# Designing a nanobody against a DUF2513 domain-containing protein

The target, a DUF2513 domain-containing protein from Bacillaceae: MKLNHDCVRALLLVVEDDTSGGYLFLRHLKAAPSLSAYSDDEILYTASKLREAGFVHAKPVRGSNKIMDMVISEITWEGHEFLDNIRDHKVWKATKEATSKVASTSITIVADVAKSYISKKLGLS

The starting nanobody, numbered sequentially along its chain: QVQLQESGGGLVQAGGSLTLSCAVSGLTGTIIALGWFRQAPGKEREFVAAIRASGGRKYYTDSVKGRFTISRDNAKNTVFLQMNSLKPEDTAVYYCAAKVYILAPSLDFPGPQWYWGQGTQVTVSS

Modelled complex:
């Protein structure tokens, strides 16, 4: 499955906006309007890649040879650094354009590009 | 012009305690996070602790968990670092940091940026 970077950004925003202090399961993620267009498999895949990148703390729930759910507890410090950079729509659009190979580009590369774009636009060498 | 003023550094014996404080002034944007970084001789500046403005979530590097506590006085834009059970390896220059969304003249959008204080020396003797 190819990583959908818009699903990455939407998922992080949903986790950040949750004020319950509890764990988020697939059923909670699916209920969010911004994630309603993504399949269960795409949401689970996205969550797994965010976990692998160290951007969320989460535990997979496995059955047989398949991830059945993802229990998300929080966004990590590194996840917040990334989300803060990509929250602005103009930054996000520019980041996606700069990573023109977006479907095969890892979350960590996307994060580095977003950081570099902001640094350049602020006049920081 | 965002300015940060640290205080509370000094010399302390191992096992002792210090409280660092930092006042943030000159804001032209929205604070996203306040925190502390440190730099030991010959090492790169490293993250120590931060508190996010929205929700007050606190983050710590592993080596200080259970010993250091970050807190904030929202009314005064002041952040504190309580350092207990200090060890010689905690010896460093401690930098206050503020992450701020600011609209710069060269930008057509708000961009997040870290601003740094000048640093305060903390020395832990055995």

All structures and outcomes here are computed predictions, untested by experiment.

## I to L at position 32

Would this CDR1 replacement outcompete the starting design, the first incumbent? Yes, it is predicted to, and it becomes the incumbent.

The binder's I32 only grazes target D84, whereas leucine packs against it, perhaps because its branching sits farther from the backbone. Among other shifts, binder R52 gains a salt bridge to target E16, and binder Y101 settles against target R87.

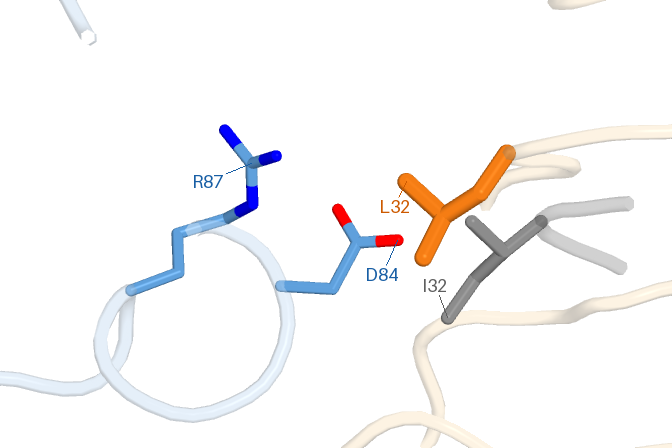
I to L at position 32 near target D84 and R87, with the old side chain gray, the new one orange and target residues blue. These views use one predicted model apiece and draw its polar contacts as dashes; the discussion ignores those that don't recur across predictions.

## W to R at position 114

Does this CDR3 replacement improve binding over the incumbent? No, predicted binding declines sharply.

The binder's W114 packs against target W77. With arginine there is no reliable pose, which suggests that a flexible, charged chain cannot substitute for the broad aromatic ring.

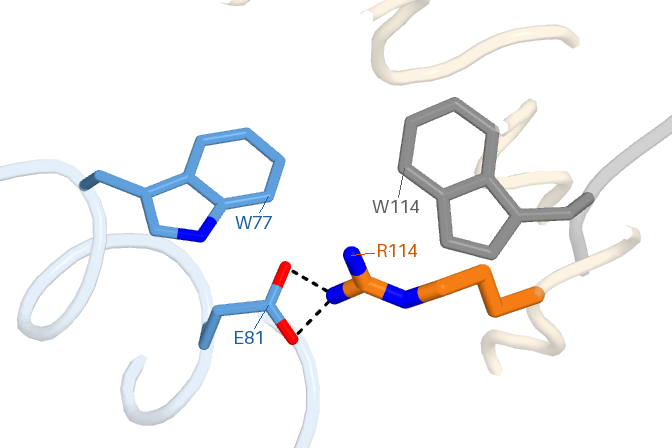
W to R at position 114, with target W77 and E81.

## L to R at position 107

Is this CDR3 variant a better binder than the incumbent? No, it is predicted to be far poorer.

The binder's L107 rests on target K121 and L122, while arginine leaves both and merely brushes target K90. Trading nonpolar packing for a positive charge near lysines probably explains the loss.

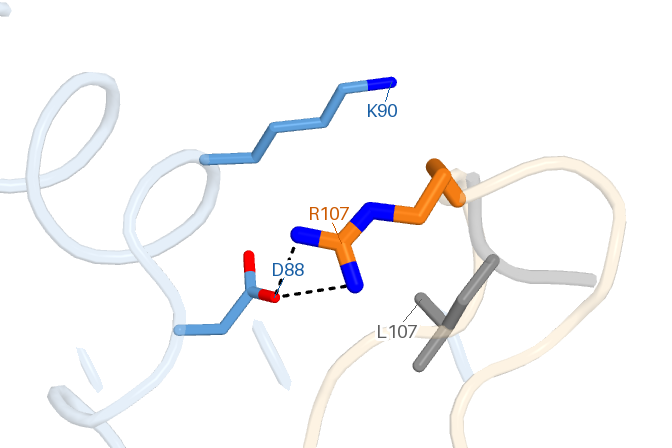
L to R at position 107, with target D88 and K90 and the old binder overlaid on the new pose.

## K to Y at position 99

Would this CDR3 variant outcompete the incumbent? No, it is expected to lose heavily.

The binder's K99 packs against target D84 and forms a salt bridge with it. The tyrosine variant has no dependable pose, so this acidic spot seems to need a positive charge, a slimmer side chain, or both.

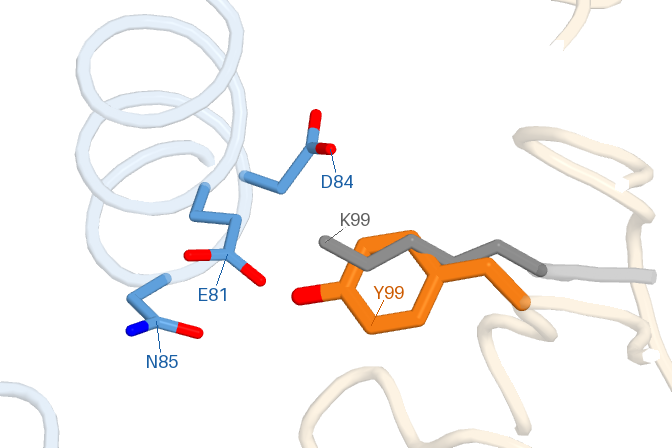
K to Y at position 99, with target E81, D84 and N85.

## Y to R at position 59 and Q to E at position 113

Does this pair improve on the incumbent's binding? No, modelled binding falls steeply.

In CDR2, binder Y59 packs on target T76, W77 and H80, and hydrogen-bonds to H80 and the I75 backbone. Arginine keeps only W77 and adds a salt bridge to target E78. In CDR3, glutamate loosens the packing that binder Q113 had on target L122. The pose shifts, pulling binder A33 and F47 off W77. Either replacement could be responsible.

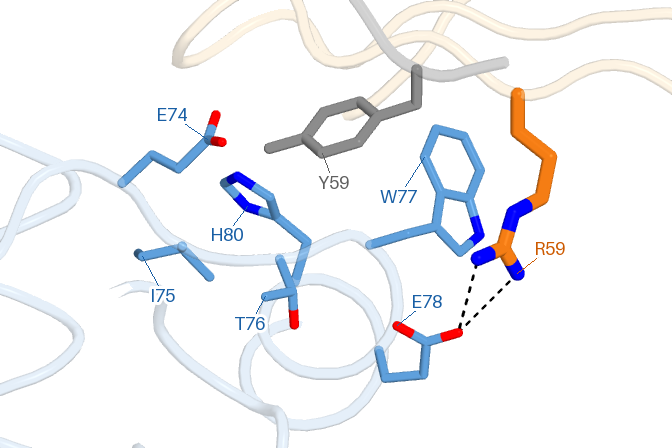
Y to R at position 59, with target I75, T76, W77, E78 and H80.

## G to A at position 111

Is this CDR3 variant the better binder? Yes, it is predicted to be far better, and it becomes the incumbent.

The binder's G111 has no lasting contact. Alanine just reaches target I118, and binder P112 regains its packing on target N85. Such small changes hardly explain the gain, but alanine may also steady the loop by restricting its backbone.

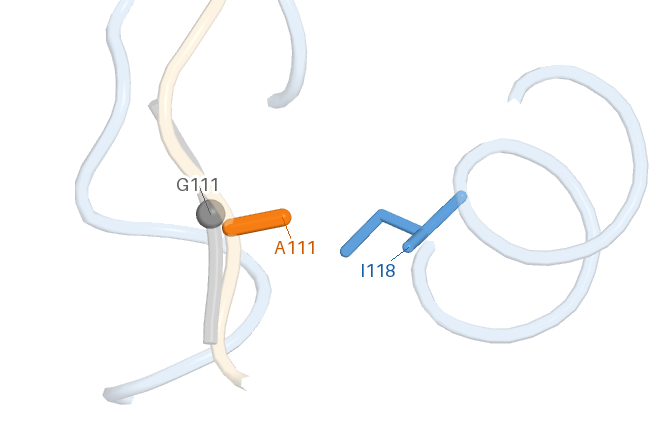
G to A at position 111, with target I118.

## S to K at position 54 and Q to V at position 113

Would this variant outcompete the incumbent? Yes, it is expected to, and both replacements carry forward.

In CDR2, binder S54 skims target E16, whereas the longer, positive lysine forms a salt bridge with target D17. In CDR3, valine gives up the faint contact of binder Q113 with target L122. The salt bridge is a plausible cause, though neither replacement is tried alone.

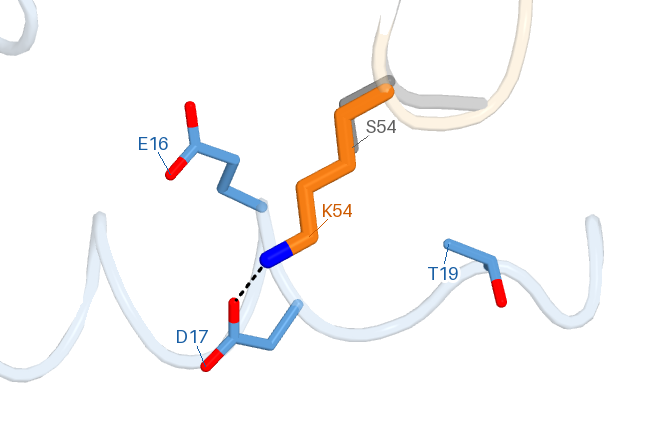
S to K at position 54, with target E16, D17 and T19.

## L to H at position 32

Does this CDR1 replacement improve binding? No, predicted binding drops far below the incumbent's.

Histidine makes no consistent contact where binder L32 packs on target D84. Binder K99 also stops packing on D84, and new polar contacts, including its salt bridge to target E81, evidently fail to compensate. Leucine's nonpolar shape seems to fit better.

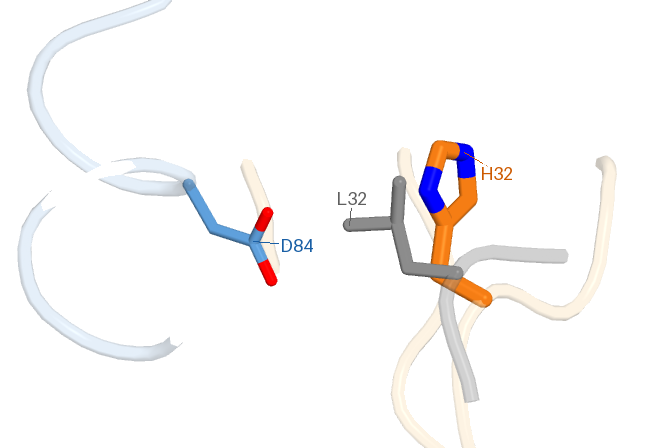
L to H at position 32, with target D84.

## F to G at position 109

Is this CDR3 variant a better binder than the incumbent? No, it is modelled as poorer.

The binder's F109 lies against target D88, K90, V91, Y117 and K121, while glycine only grazes D88. Binder L107 moves from target L122 to Y117, but apparently cannot make up for the missing ring.

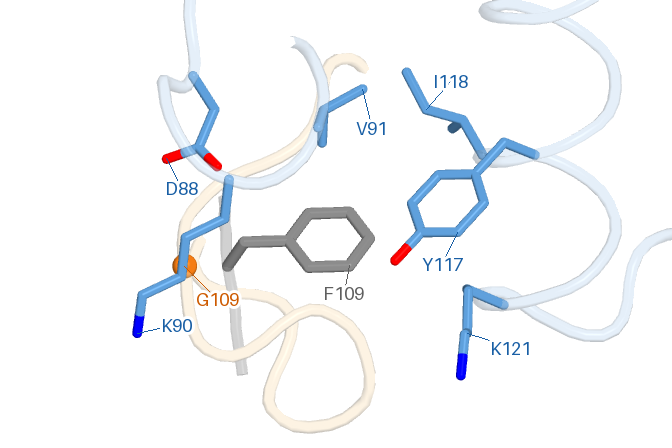
F to G at position 109, with target D88, K90, V91, Y117 and K121.

## L to T at position 32 and P to F at position 112

Would this variant outcompete the incumbent? No, it is predicted to lose by a wide margin.

Threonine lacks the packing of binder L32 on target D84. In CDR3, binder P112 fits against target D84, N85 and I118, whereas the bulkier phenylalanine meets D84 and R87. The salt bridges to target E16 and D17 also vanish. The two replacements' effects cannot be separated.

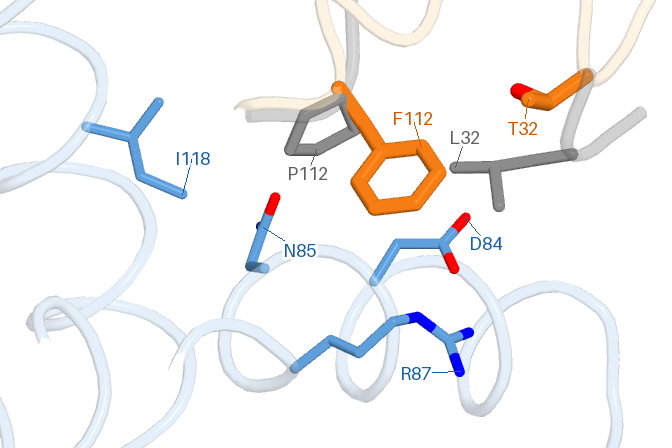
L to T at position 32 and P to F at position 112, with target D84, N85, R87 and I118.

## P to S at position 110

Does this CDR3 replacement improve binding? No, predicted binding is on a par, and the incumbent stays.

The binder's P110 lightly touches target D88. Serine, which unlike proline has a backbone NH, hydrogen-bonds to D88 through its backbone. That gain may be offset by a more flexible loop.

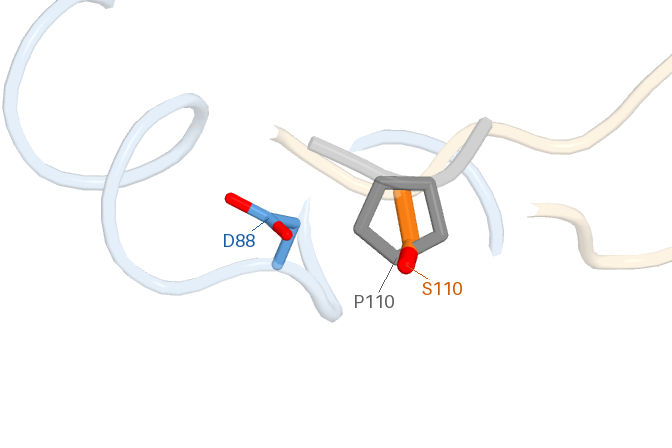
P to S at position 110, with target D88.

## G to S at position 55

Is this CDR2 variant the better binder? No, the two are predicted to be about equal, so the incumbent remains.

Serine loses the slight contact of binder G55 with target T19. Binder R52 also loses its salt bridge to target E16 and its hydrogen bond to target H80, so these bonds may be dispensable.

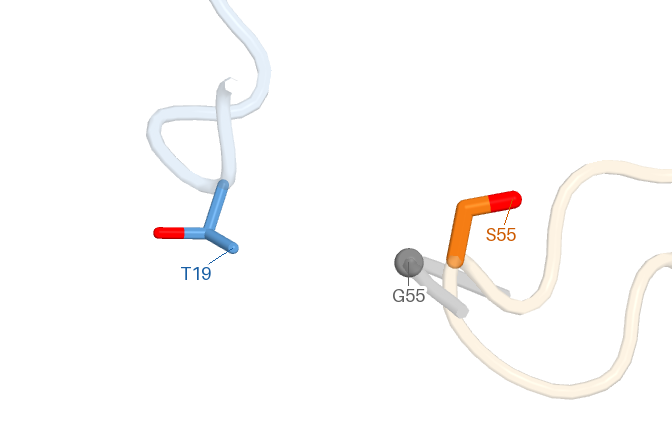
G to S at position 55, with target T19.

## R to K at position 52 and Y to H at position 59

Would this CDR2 variant outcompete the incumbent? No, it is expected to lose.

Lysine keeps binder R52's packing on target H80 and salt bridge to D84, but drops the bonds to E16 and H80. Histidine still packs on target T76 and W77, but lacks binder Y59's hold on I75 and H80. The previous trial tolerates the same R52 losses, so the shorter ring is the likelier, though unproven, cause.

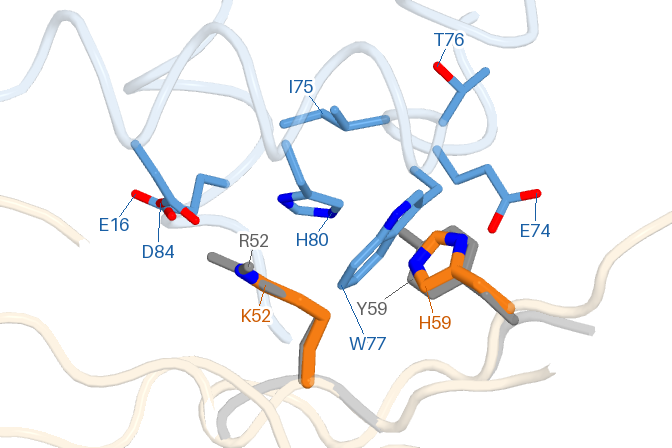
R to K at position 52 and Y to H at position 59, with target E16, I75, T76, W77, H80 and D84.

## A to D at position 50 and R to D at position 57

Does this CDR2 pair improve binding? No, computed binding is much weaker than the incumbent's.

Binder A50's packing on target W77 becomes a hydrogen bond, and binder R57's packing and salt bridge with target E74 disappear. Burying a charge beside tryptophan and placing an acid near glutamate could each be costly.

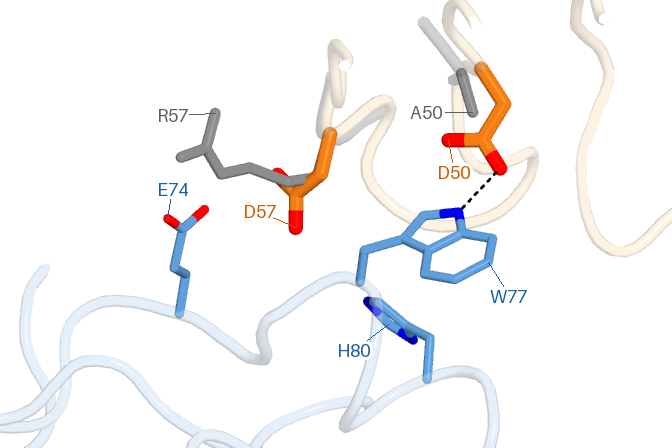
A to D at position 50 and R to D at position 57, with target E74, W77 and H80.

## A to G at position 50 and Y to L at position 59

Is this CDR2 variant a better binder than the incumbent? No, it is predicted to be much poorer.

Glycine removes binder A50's contact with target W77, and leucine keeps only W77 among binder Y59's partners. Binder F37 now reaches W77, but the smaller side chains together probably leave this patch poorly filled.

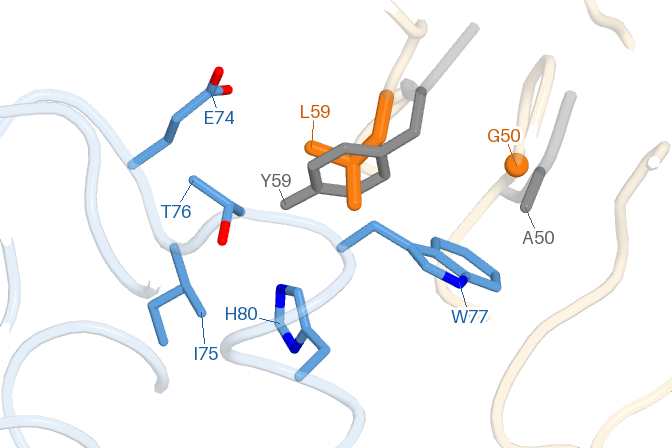
A to G at position 50 and Y to L at position 59, with target I75, T76, W77 and H80.

## What this target wants from a binder

The best design carries I to L at position 32, S to K at position 54, G to A at position 111 and Q to V at position 113, and is predicted to bind far better than the start.

Its sequence: QVQLQESGGGLVQAGGSLTLSCAVSGLTGTILALGWFRQAPGKEREFVAAIRAKGGRKYYTDSVKGRFTISRDNAKNTVFLQMNSLKPEDTAVYYCAAKVYILAPSLDFPAPVWYWGQGTQVTVSS

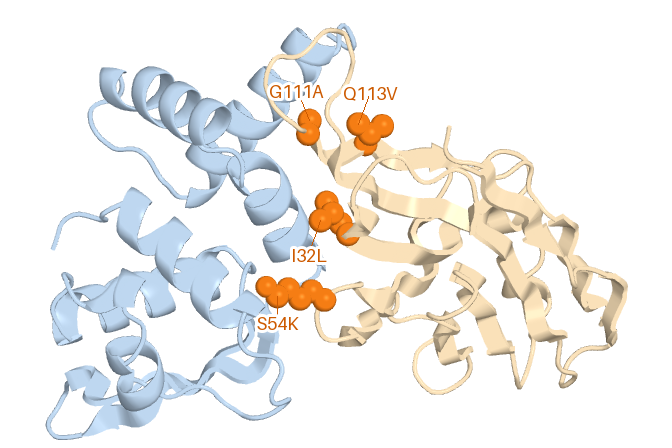
The final complex, with the target pale blue, the binder pale orange and side chains that differ from the start as orange spheres.

The predictions favor surrounding target W77 with small nonpolar and aromatic side chains: binder A33, F47, A50, Y59 and W114. Tyrosine at 59 also supplies hydrogen bonds, though the evidence for positions 50 and 59 comes only from paired replacements.

They favor positive charges facing the target's acids, with binder K99 and R52 at D84, K54 at D17 and R57 at E74, while binder D108 pairs with target K90. They also prefer nonpolar packing from binder L32 on target D84 and from binder L107, F109 and P112 along the target's stretches from D84 to V91 and Y117 to L122, supported by alanine at binder position 111.

Serine is tolerated at binder positions 55 and 110. The predictions disfavor putting charges in place of nonpolar contacts, removing aromatic rings, and giving up the positive charges that meet the target's acids.